Biochemist: The target is acyl-ACP--UDP-N-acetylglucosamine O-acyltransferase from Lachnospiraceae, and the binder is a nanobody. Both are numbered sequentially along the chains shown.
Target sequence: MKEYEVIQEITNACGGSNVPQTTITEMELEDIEAYVKSKHPKDFDRAVREEMEDGGVKYTLALGAVTYKYVFNEI
Starting nanobody: DVQLVESGGGVVQPGGSLRLSCVASGYTLSSITMGWYRQAPGKEREKVAHITVFGTKSYADSAKGRFTISRDESKNTVYLQMNSLRPEDTAAYYCRALRFVGLETYWGQGTLVTVSS

Folding the sequences together gives this model.
Amino acid sequence: MKEYEVIQEITNACGGSNVPQTTITEMELEDIEAYVKSKHPKDFDRAVREEMEDGGVKYTLALGAVTYKYVFNEI
Amino acid sequence: DVQLVESGGGVVQPGGSLRLSCVASGYTLSSITMGWYRQAPGKEREKVAHITVFGTKSYADSAKGRFTISRDESKNTVYLQMNSLRPEDTAAYYCRALRFVGLETYWGQGTLVTVSS
């Protein structure tokens, strides 16, 4: 188990607002990939993972008009 | 966009102290998460300290017990207090911010710290 700062950003181009919904939490996780898959079981194969310059890990799911982004920063 | 300006670097003797400052502009500290990184010549950049928007602090093993990260929201500033400095702490020190909207990383230009006898 490791502790993470987890940032989720949801952007909906069709919602009439360009302001994304952002949630920041701190949680213990054994497997950050499993966490993202649990949130998107049908679409996880479309997720793009990248290692950020600062050592954080980012997942992006572009699902039509809705894009989900997750950033995991180990604390 | 976020602009980060580091200051406080300089030349100090081993055992000395320095306080680095990183002033964020364009966003308040409540909308970004911040950390300190360093890079010595010929080495990879490494995390030194991180502070979350909730105030939770974490440190690299090399910094624990000697360095303290803190923030002052009224001045939109994050600090790194470095005590008991050693020659191996010599590096360019960079402030890093992650903007919550867009999840993009921003870096300052760096401030040089030299620890020499």
Every structure here is computed, and every change in binding is a model's score of a predicted interface, not a measurement. The first round makes three substitutions at once: T56S in CDR2, plus R96I and L98V in CDR3. How does the combination do?

Structural biologist: It scores far below the starting design, which stays the working design. There, the binder's Thr56 hydrogen-bonds to the target's Glu26, Arg96 packs against Asp54 and forms a salt bridge with it, and Leu98 packs on Val71. The model finds no reliable placement for the three new side chains, so their contacts can't be read. Isoleucine has no charge to offer Asp54, which probably hurts, but the three changes came together and the blame can't be divided.

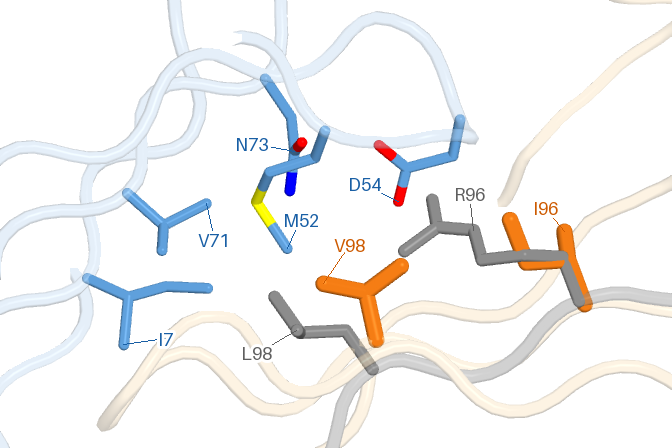
Close-up of R96I and L98V, with the variant laid onto the earlier design's pose: old side chains gray, new ones orange, and target residues including Asp54 and Val71 blue. These views use one predicted model apiece and draw its polar contacts as dashes; the description keeps to bonds found in a majority of the models.

Biochemist: Next is a single substitution in CDR3, V101M. What does a longer hydrophobic side chain do there?

Structural biologist: It ranks level with the working design, so it is not carried forward. Val101 packs on the target's Pro20. Met101 keeps that contact and adds a hydrogen bond from its own backbone to Glu9. Around it, Gly102's backbone gains a hydrogen bond to Lys58 and Glu104 a salt bridge to the same lysine, while His50 lets go of Asn73 and Phe100 of Ile7. The likeliest reading is that gains and losses cancel.

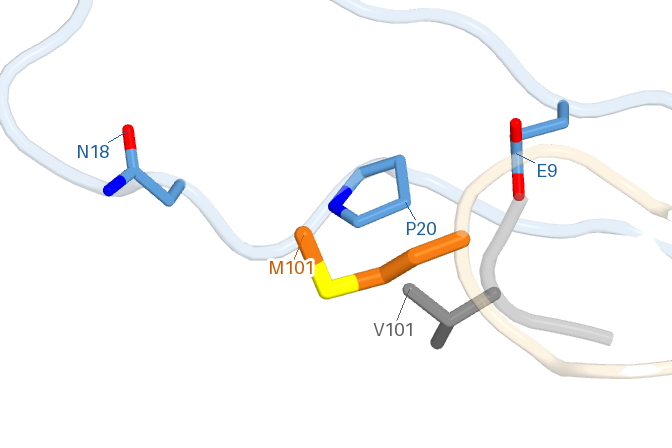
Close-up of V101M, with target residues Glu9, Asn18 and Pro20.

Biochemist: Glu104, also in CDR3, is shortened in the next round: E104D. The negative charge stays. Does the length matter?

Structural biologist: Not noticeably. The prediction puts it even with the working design, which is kept. Glu104 has only a loose contact with the target's Lys58, whereas Asp104 is modelled in a salt bridge with it. On paper that is an improvement, yet the score doesn't move. Perhaps a charge pair at this spot adds little because the glutamate already supplies the same charge nearby.

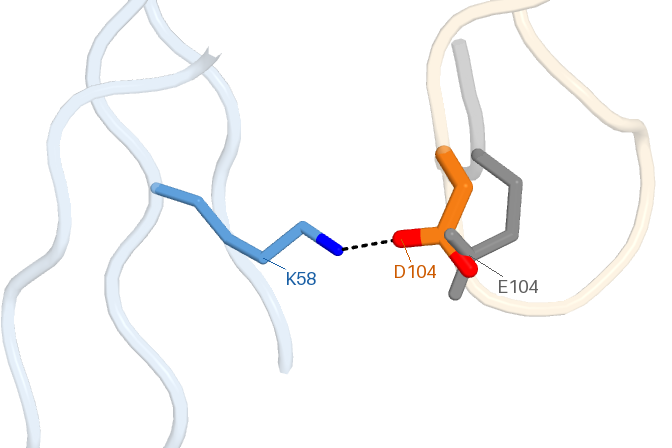
Close-up of E104D beside the target's Lys58.

Biochemist: Then L103V, near the end of CDR3. It trades one hydrophobic side chain for a smaller one.

Structural biologist: It comes out behind in the prediction, and the working design is unchanged. Leu103 is one of the busiest residues in the interface: it packs on the target's Ile7, Glu9, Lys69 and Val71, and its backbone hydrogen-bonds to Lys58. The pose of Val103 is too uncertain to say which of those survive. A reasonable inference is that valine's smaller, differently branched side chain doesn't fill the space leucine does.

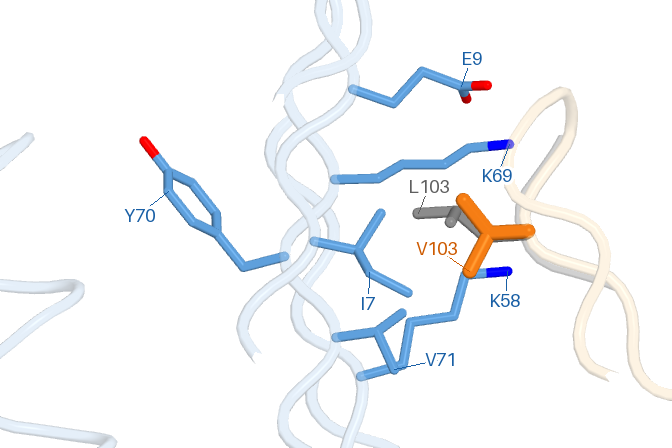
Close-up of L103V, with target residues including Ile7, Glu9, Lys69 and Val71.

Biochemist: Now CDR1. T33S removes a methyl group and keeps the hydroxyl. Where does that land?

Structural biologist: It comes out ahead, so T33S is carried into the working design. Thr33 both hydrogen-bonds to the target's Glu5 and packs against it. Ser33 keeps the hydrogen bond and gives up the packing. Nearby, His50 moves its packing from Asn73 to Ile75. It seems that the hydroxyl is the part worth having here and the methyl is dispensable, though the contacts alone don't show why the score should rise.

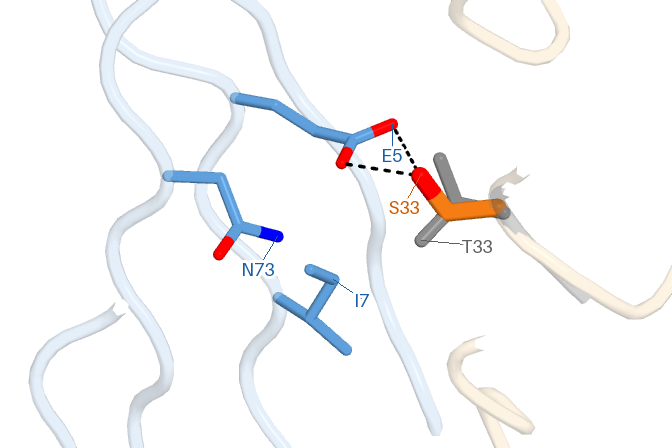
Close-up of T33S, with target residues Glu5, Ile7 and Asn73.

Biochemist: With Ser33 in place, three hydrophobic residues change together: F54L in CDR2, with L98V and F100T in CDR3. What happens?

Structural biologist: The triple variant scores far below the working design and is dropped. Before the change, Phe54 packs on the target's Ile24, Thr25 and Glu26, Phe100 packs on Ile7 and Ile24, and Leu98 sits loosely near Ile7, Met52, Val71 and Asn73. Afterwards none of the three has a pose the model trusts. All three substitutions reduce hydrophobic bulk, which may be too much to lose at once, but this round can't say which one costs the most.

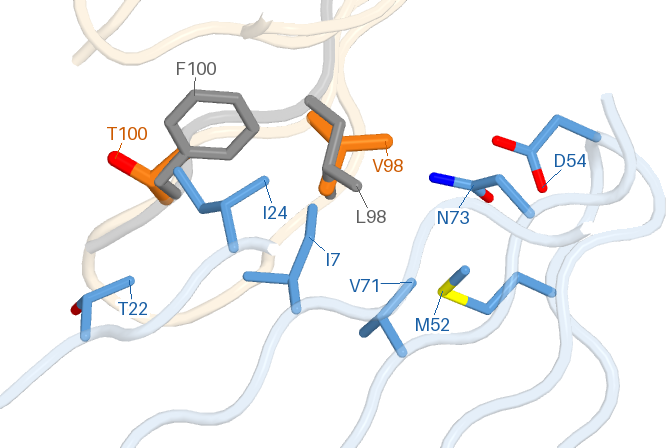
Close-up of L98V and F100T, with target residues including Ile7, Ile24, Met52 and Val71.

Biochemist: Back to CDR1 for I32M, right beside Ser33. Does Ile32 even reach the target?

Structural biologist: No, and neither does Met32, at least not steadily. Even so, the variant ranks better than the working design, so I32M joins T33S. No contact changes that would explain it. An indirect effect on the loop is possible, but nothing in the predicted interface demonstrates one, so this gain is best left unexplained.

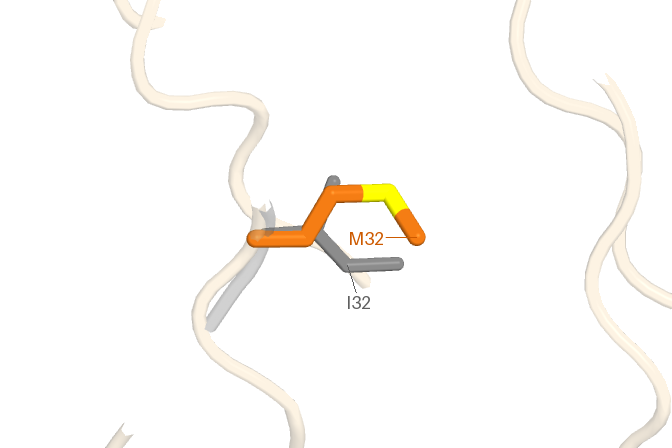
Close-up of I32M, where no target residue is close enough to be drawn.

Biochemist: The next round again carries L98V and F100T, this time with S31N in CDR1. Does the different partner change the picture?

Structural biologist: It still ranks far worse than the working design, which stays put. Ser31 has no steady contact with the target to begin with, while Leu98 and Phe100 hold the same places as before, near Val71 and on Ile7 and Ile24. Again the new side chains have no dependable pose. L98V has now been present in three heavy losses, which makes it a suspect, but it has always had company.

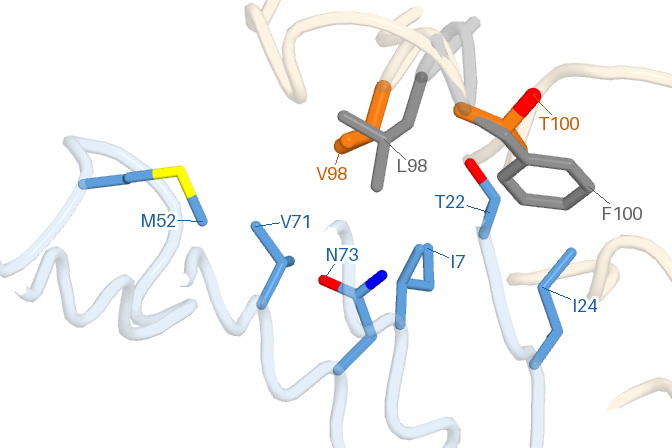
Close-up of L98V and F100T, with target residues including Ile7, Ile24, Met52 and Val71.

Biochemist: Then F100T on its own should help untangle that. A large aromatic ring becomes a small, partly polar side chain.

Structural biologist: By itself it makes no real difference to the score, and the working design is retained. Phe100 packs on the target's Ile7 and Ile24; Thr100 keeps only Ile24. Val53 of the binder partly compensates, packing on Ile24 and hydrogen-bonding through its backbone to Glu5, while His50 loses Ile75. So the aromatic ring appears not to be essential here. It also means F100T alone doesn't account for the two heavy losses it took part in.

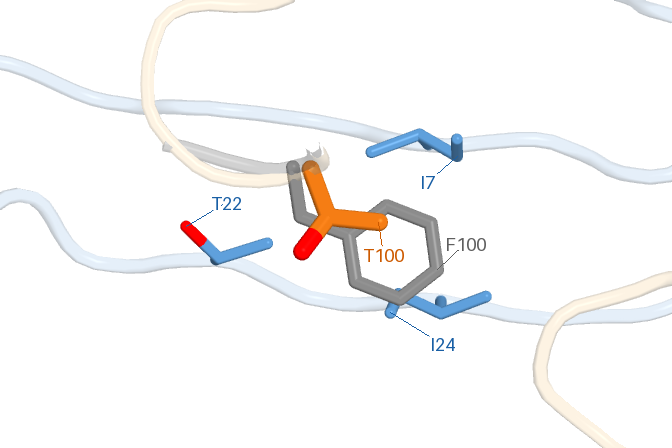
Close-up of F100T, with target residues Ile7, Thr22 and Ile24.

Biochemist: Since Val53 can reach Ile24, what about V53I in CDR2, which adds a little hydrophobic bulk?

Structural biologist: The score stays where it was, so the substitution isn't adopted. In the working design Val53 only brushes the target's Glu5 and Ile24. Ile53 packs properly on Ile24, and Thr56 gains packing on Glu26. The extra contact is sensible chemistry, one hydrophobic side chain against another, but the model gives it no credit, and the contacts don't tell us why.

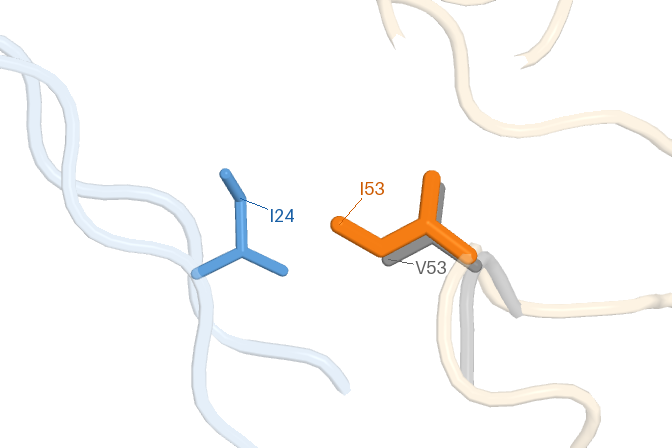
Close-up of V53I beside the target's Ile24.

Biochemist: F54L now gets its own round. Can leucine stand in for the phenylalanine in CDR2?

Structural biologist: Not in this setting: it scores below the working design and is set aside. Phe54 covers the target's Ile24, Thr25 and Glu26, but Leu54 packs on Glu26 alone. His50 also loses Ile75. Some contacts appear elsewhere, with Val53 on Ile24, Leu98 on Ile7 and Leu103 on Glu9, and they don't make up the difference. The smaller side chain probably covers too little of this patch by itself.

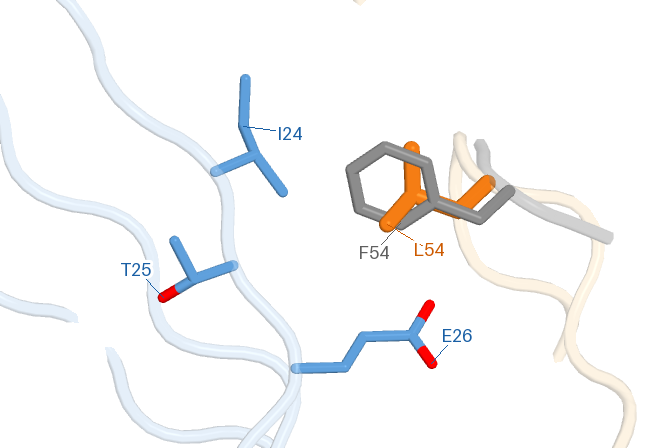
Close-up of F54L, with target residues Ile24, Thr25 and Glu26.

Biochemist: Position 100 returns with F100S. Serine is only a methyl group short of threonine, so does it behave the same way?

Structural biologist: It doesn't. F100S ranks far worse than the working design, which is kept. Ser100 only grazes the target's Ile7, Glu9, Thr22 and Ile24, whereas threonine held its packing on Ile24. Val53 picks up the same two contacts as it did with threonine, and Leu98 packs on Ile7, but Thr105 loses its hydrogen bond to Asp54. The inference is that this position tolerates a smaller side chain only while some hydrophobic surface remains.

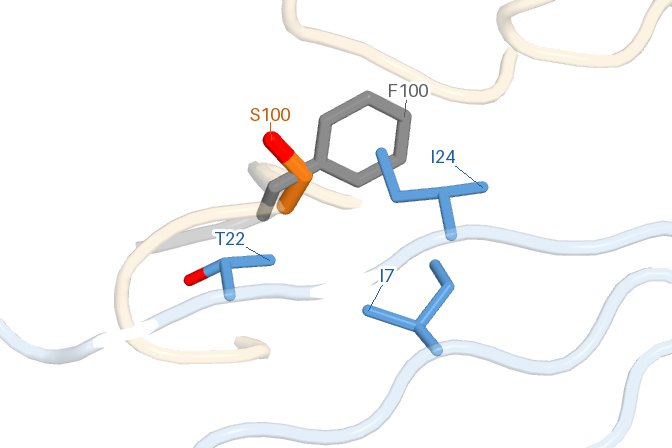
Close-up of F100S, with target residues Ile7, Thr22 and Ile24.

Biochemist: Next, F54L and F100T are combined with a new substitution, V101R in CDR3. How does the trio fare?

Structural biologist: It comes out ahead of the working design, and all three substitutions are carried forward. Arg101 still packs on the target's Pro20 and adds a side-chain hydrogen bond to the backbone of Asn18. Leu54 packs on Ile24 and Glu26, and Thr100 on Ile7. Val53 gains packing on Ile24 and a backbone hydrogen bond to Glu5, Leu98 settles on Val71, and His50 gives up Ile75. Because F54L alone was worse and F100T alone was neutral, the arginine's new hydrogen bond is a plausible source of the gain. V101R was never scored alone, though, so the credit belongs to the combination.

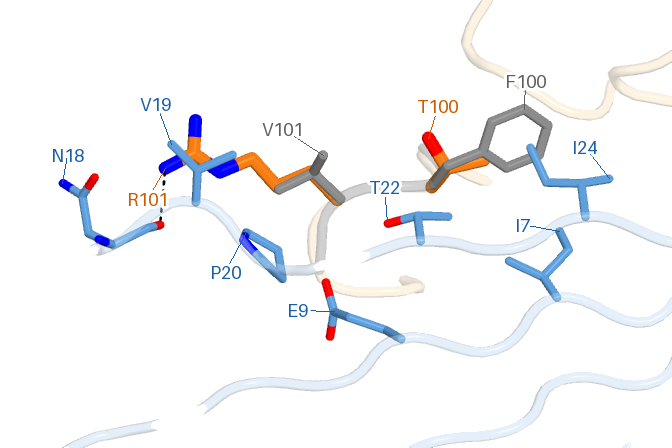
Close-up of F100T and V101R, with target residues including Ile7, Asn18, Pro20 and Ile24.

Biochemist: Leu98 finally changes alone, as L98Y. Tyrosine is larger and could touch more of the target. Does it pay?

Structural biologist: It scores far below the working design and goes no further. Tyr98 does touch more, packing on the target's Ile7 and Met52 as well as Val71. Thr100 gains Ile24 and Leu103 gains Glu9. But three contacts go missing elsewhere: His50's hydrogen bond to Glu5, Leu54's packing on Ile24, and Arg101's hydrogen bond to Asn18. A plausible explanation is that the bulkier ring fits only by disturbing its neighbors.

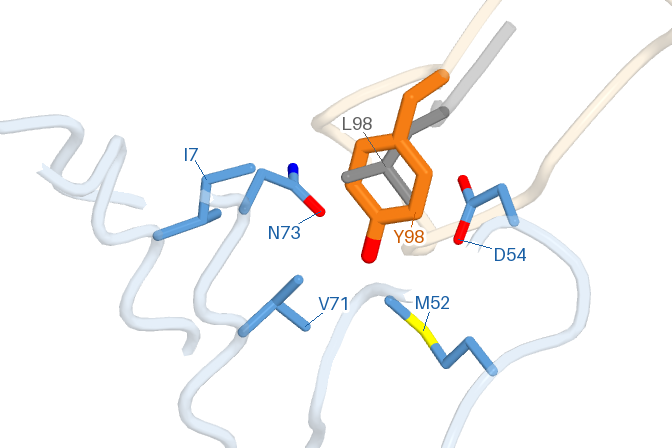
Close-up of L98Y, with target residues including Ile7, Met52 and Val71.

Biochemist: Another triple follows: L54G and T56P in CDR2, with L103F in CDR3.

Structural biologist: This one too ranks far worse, and the working design stands. At stake are Leu54's packing on the target's Ile24 and Glu26, Thr56's hydrogen bond to Glu26, and Leu103's hold on Ile7, Lys69, Val71 and the Lys58 hydrogen bond. None of the replacements is placed with confidence. Glycine has no side chain to pack and proline has no hydroxyl to offer Glu26, so losses are expected in CDR2, but the share due to each substitution is unknown.

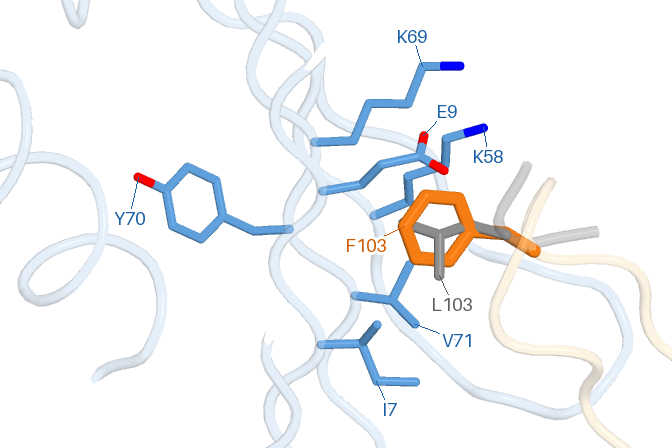
Close-up of L103F, with target residues including Ile7, Lys58, Lys69 and Val71.

Biochemist: The last round is L103I, which keeps both the size and the hydrophobic character of leucine. Is that close enough?

Structural biologist: No, it falls behind the working design. Ile103 packs on the target's Val71 but loses Ile7, Lys69 and the backbone hydrogen bond to Lys58. Leu98 shifts from Val71 to Ile7, and Thr100 gains Ile24 while Leu54 loses it. Since isoleucine matches leucine in size, the shape of the side chain seems to matter here.

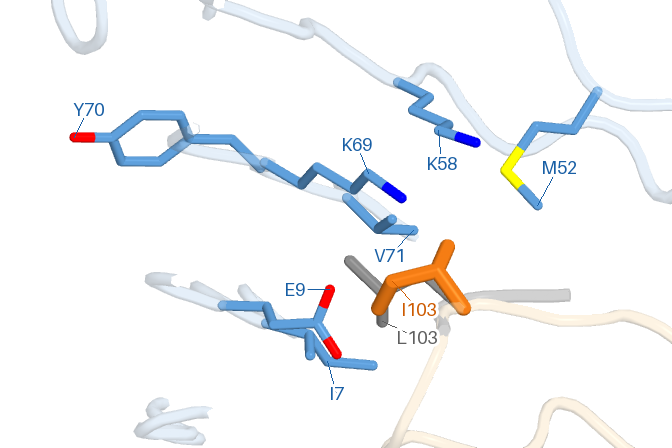
Close-up of L103I, with target residues including Ile7, Lys58, Lys69 and Val71.

Biochemist: So which design finishes on top?

Structural biologist: The one carrying I32M + T33S + F54L + F100T + V101R. It ranks far better than the starting nanobody, with a confidently predicted interface, though whether it binds in reality is unknown.
Final nanobody: DVQLVESGGGVVQPGGSLRLSCVASGYTLSSMSMGWYRQAPGKEREKVAHITVLGTKSYADSAKGRFTISRDESKNTVYLQMNSLRPEDTAAYYCRALRTRGLETYWGQGTLVTVSS

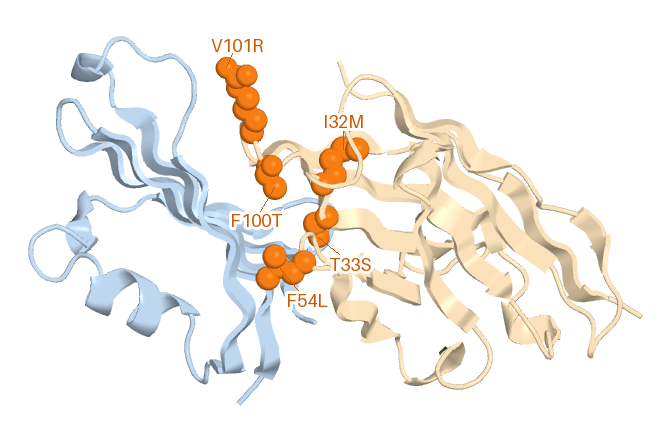
The whole final complex, with the target pale blue, the binder pale orange, and the side chains that differ from the start shown as orange spheres.

Biochemist: What, then, does this target want from a binder?

Structural biologist: The predictions favor a hydrophobic center with polar contacts around it. At 103 they favor leucine: valine and isoleucine both score lower, and phenylalanine appeared only in a failed triple. At 98, leucine is also the safe choice. Tyrosine is clearly unfavorable, and valine is suspect but untested alone. Position 100 accepts phenylalanine or threonine against Ile7 and Ile24, but not serine. At 54, phenylalanine beats leucine in isolation, yet leucine works alongside Thr100 and Arg101.

For the polar contacts, a small hydroxyl side chain at 33 suits Glu5, with serine ahead of threonine. Keeping Thr56 near Glu26 and Arg96 against Asp54 looks prudent, although both were changed only in combinations. Arginine at 101 can reach Asn18 while still covering Pro20, again with its credit shared. Position 32 prefers methionine for reasons the contacts don't reveal.

What to avoid is thinning several hydrophobic positions at once, or adding bulk at 98. Nor should contacts simply be counted: L98Y, V53I and E104D all gained some, and none scored higher.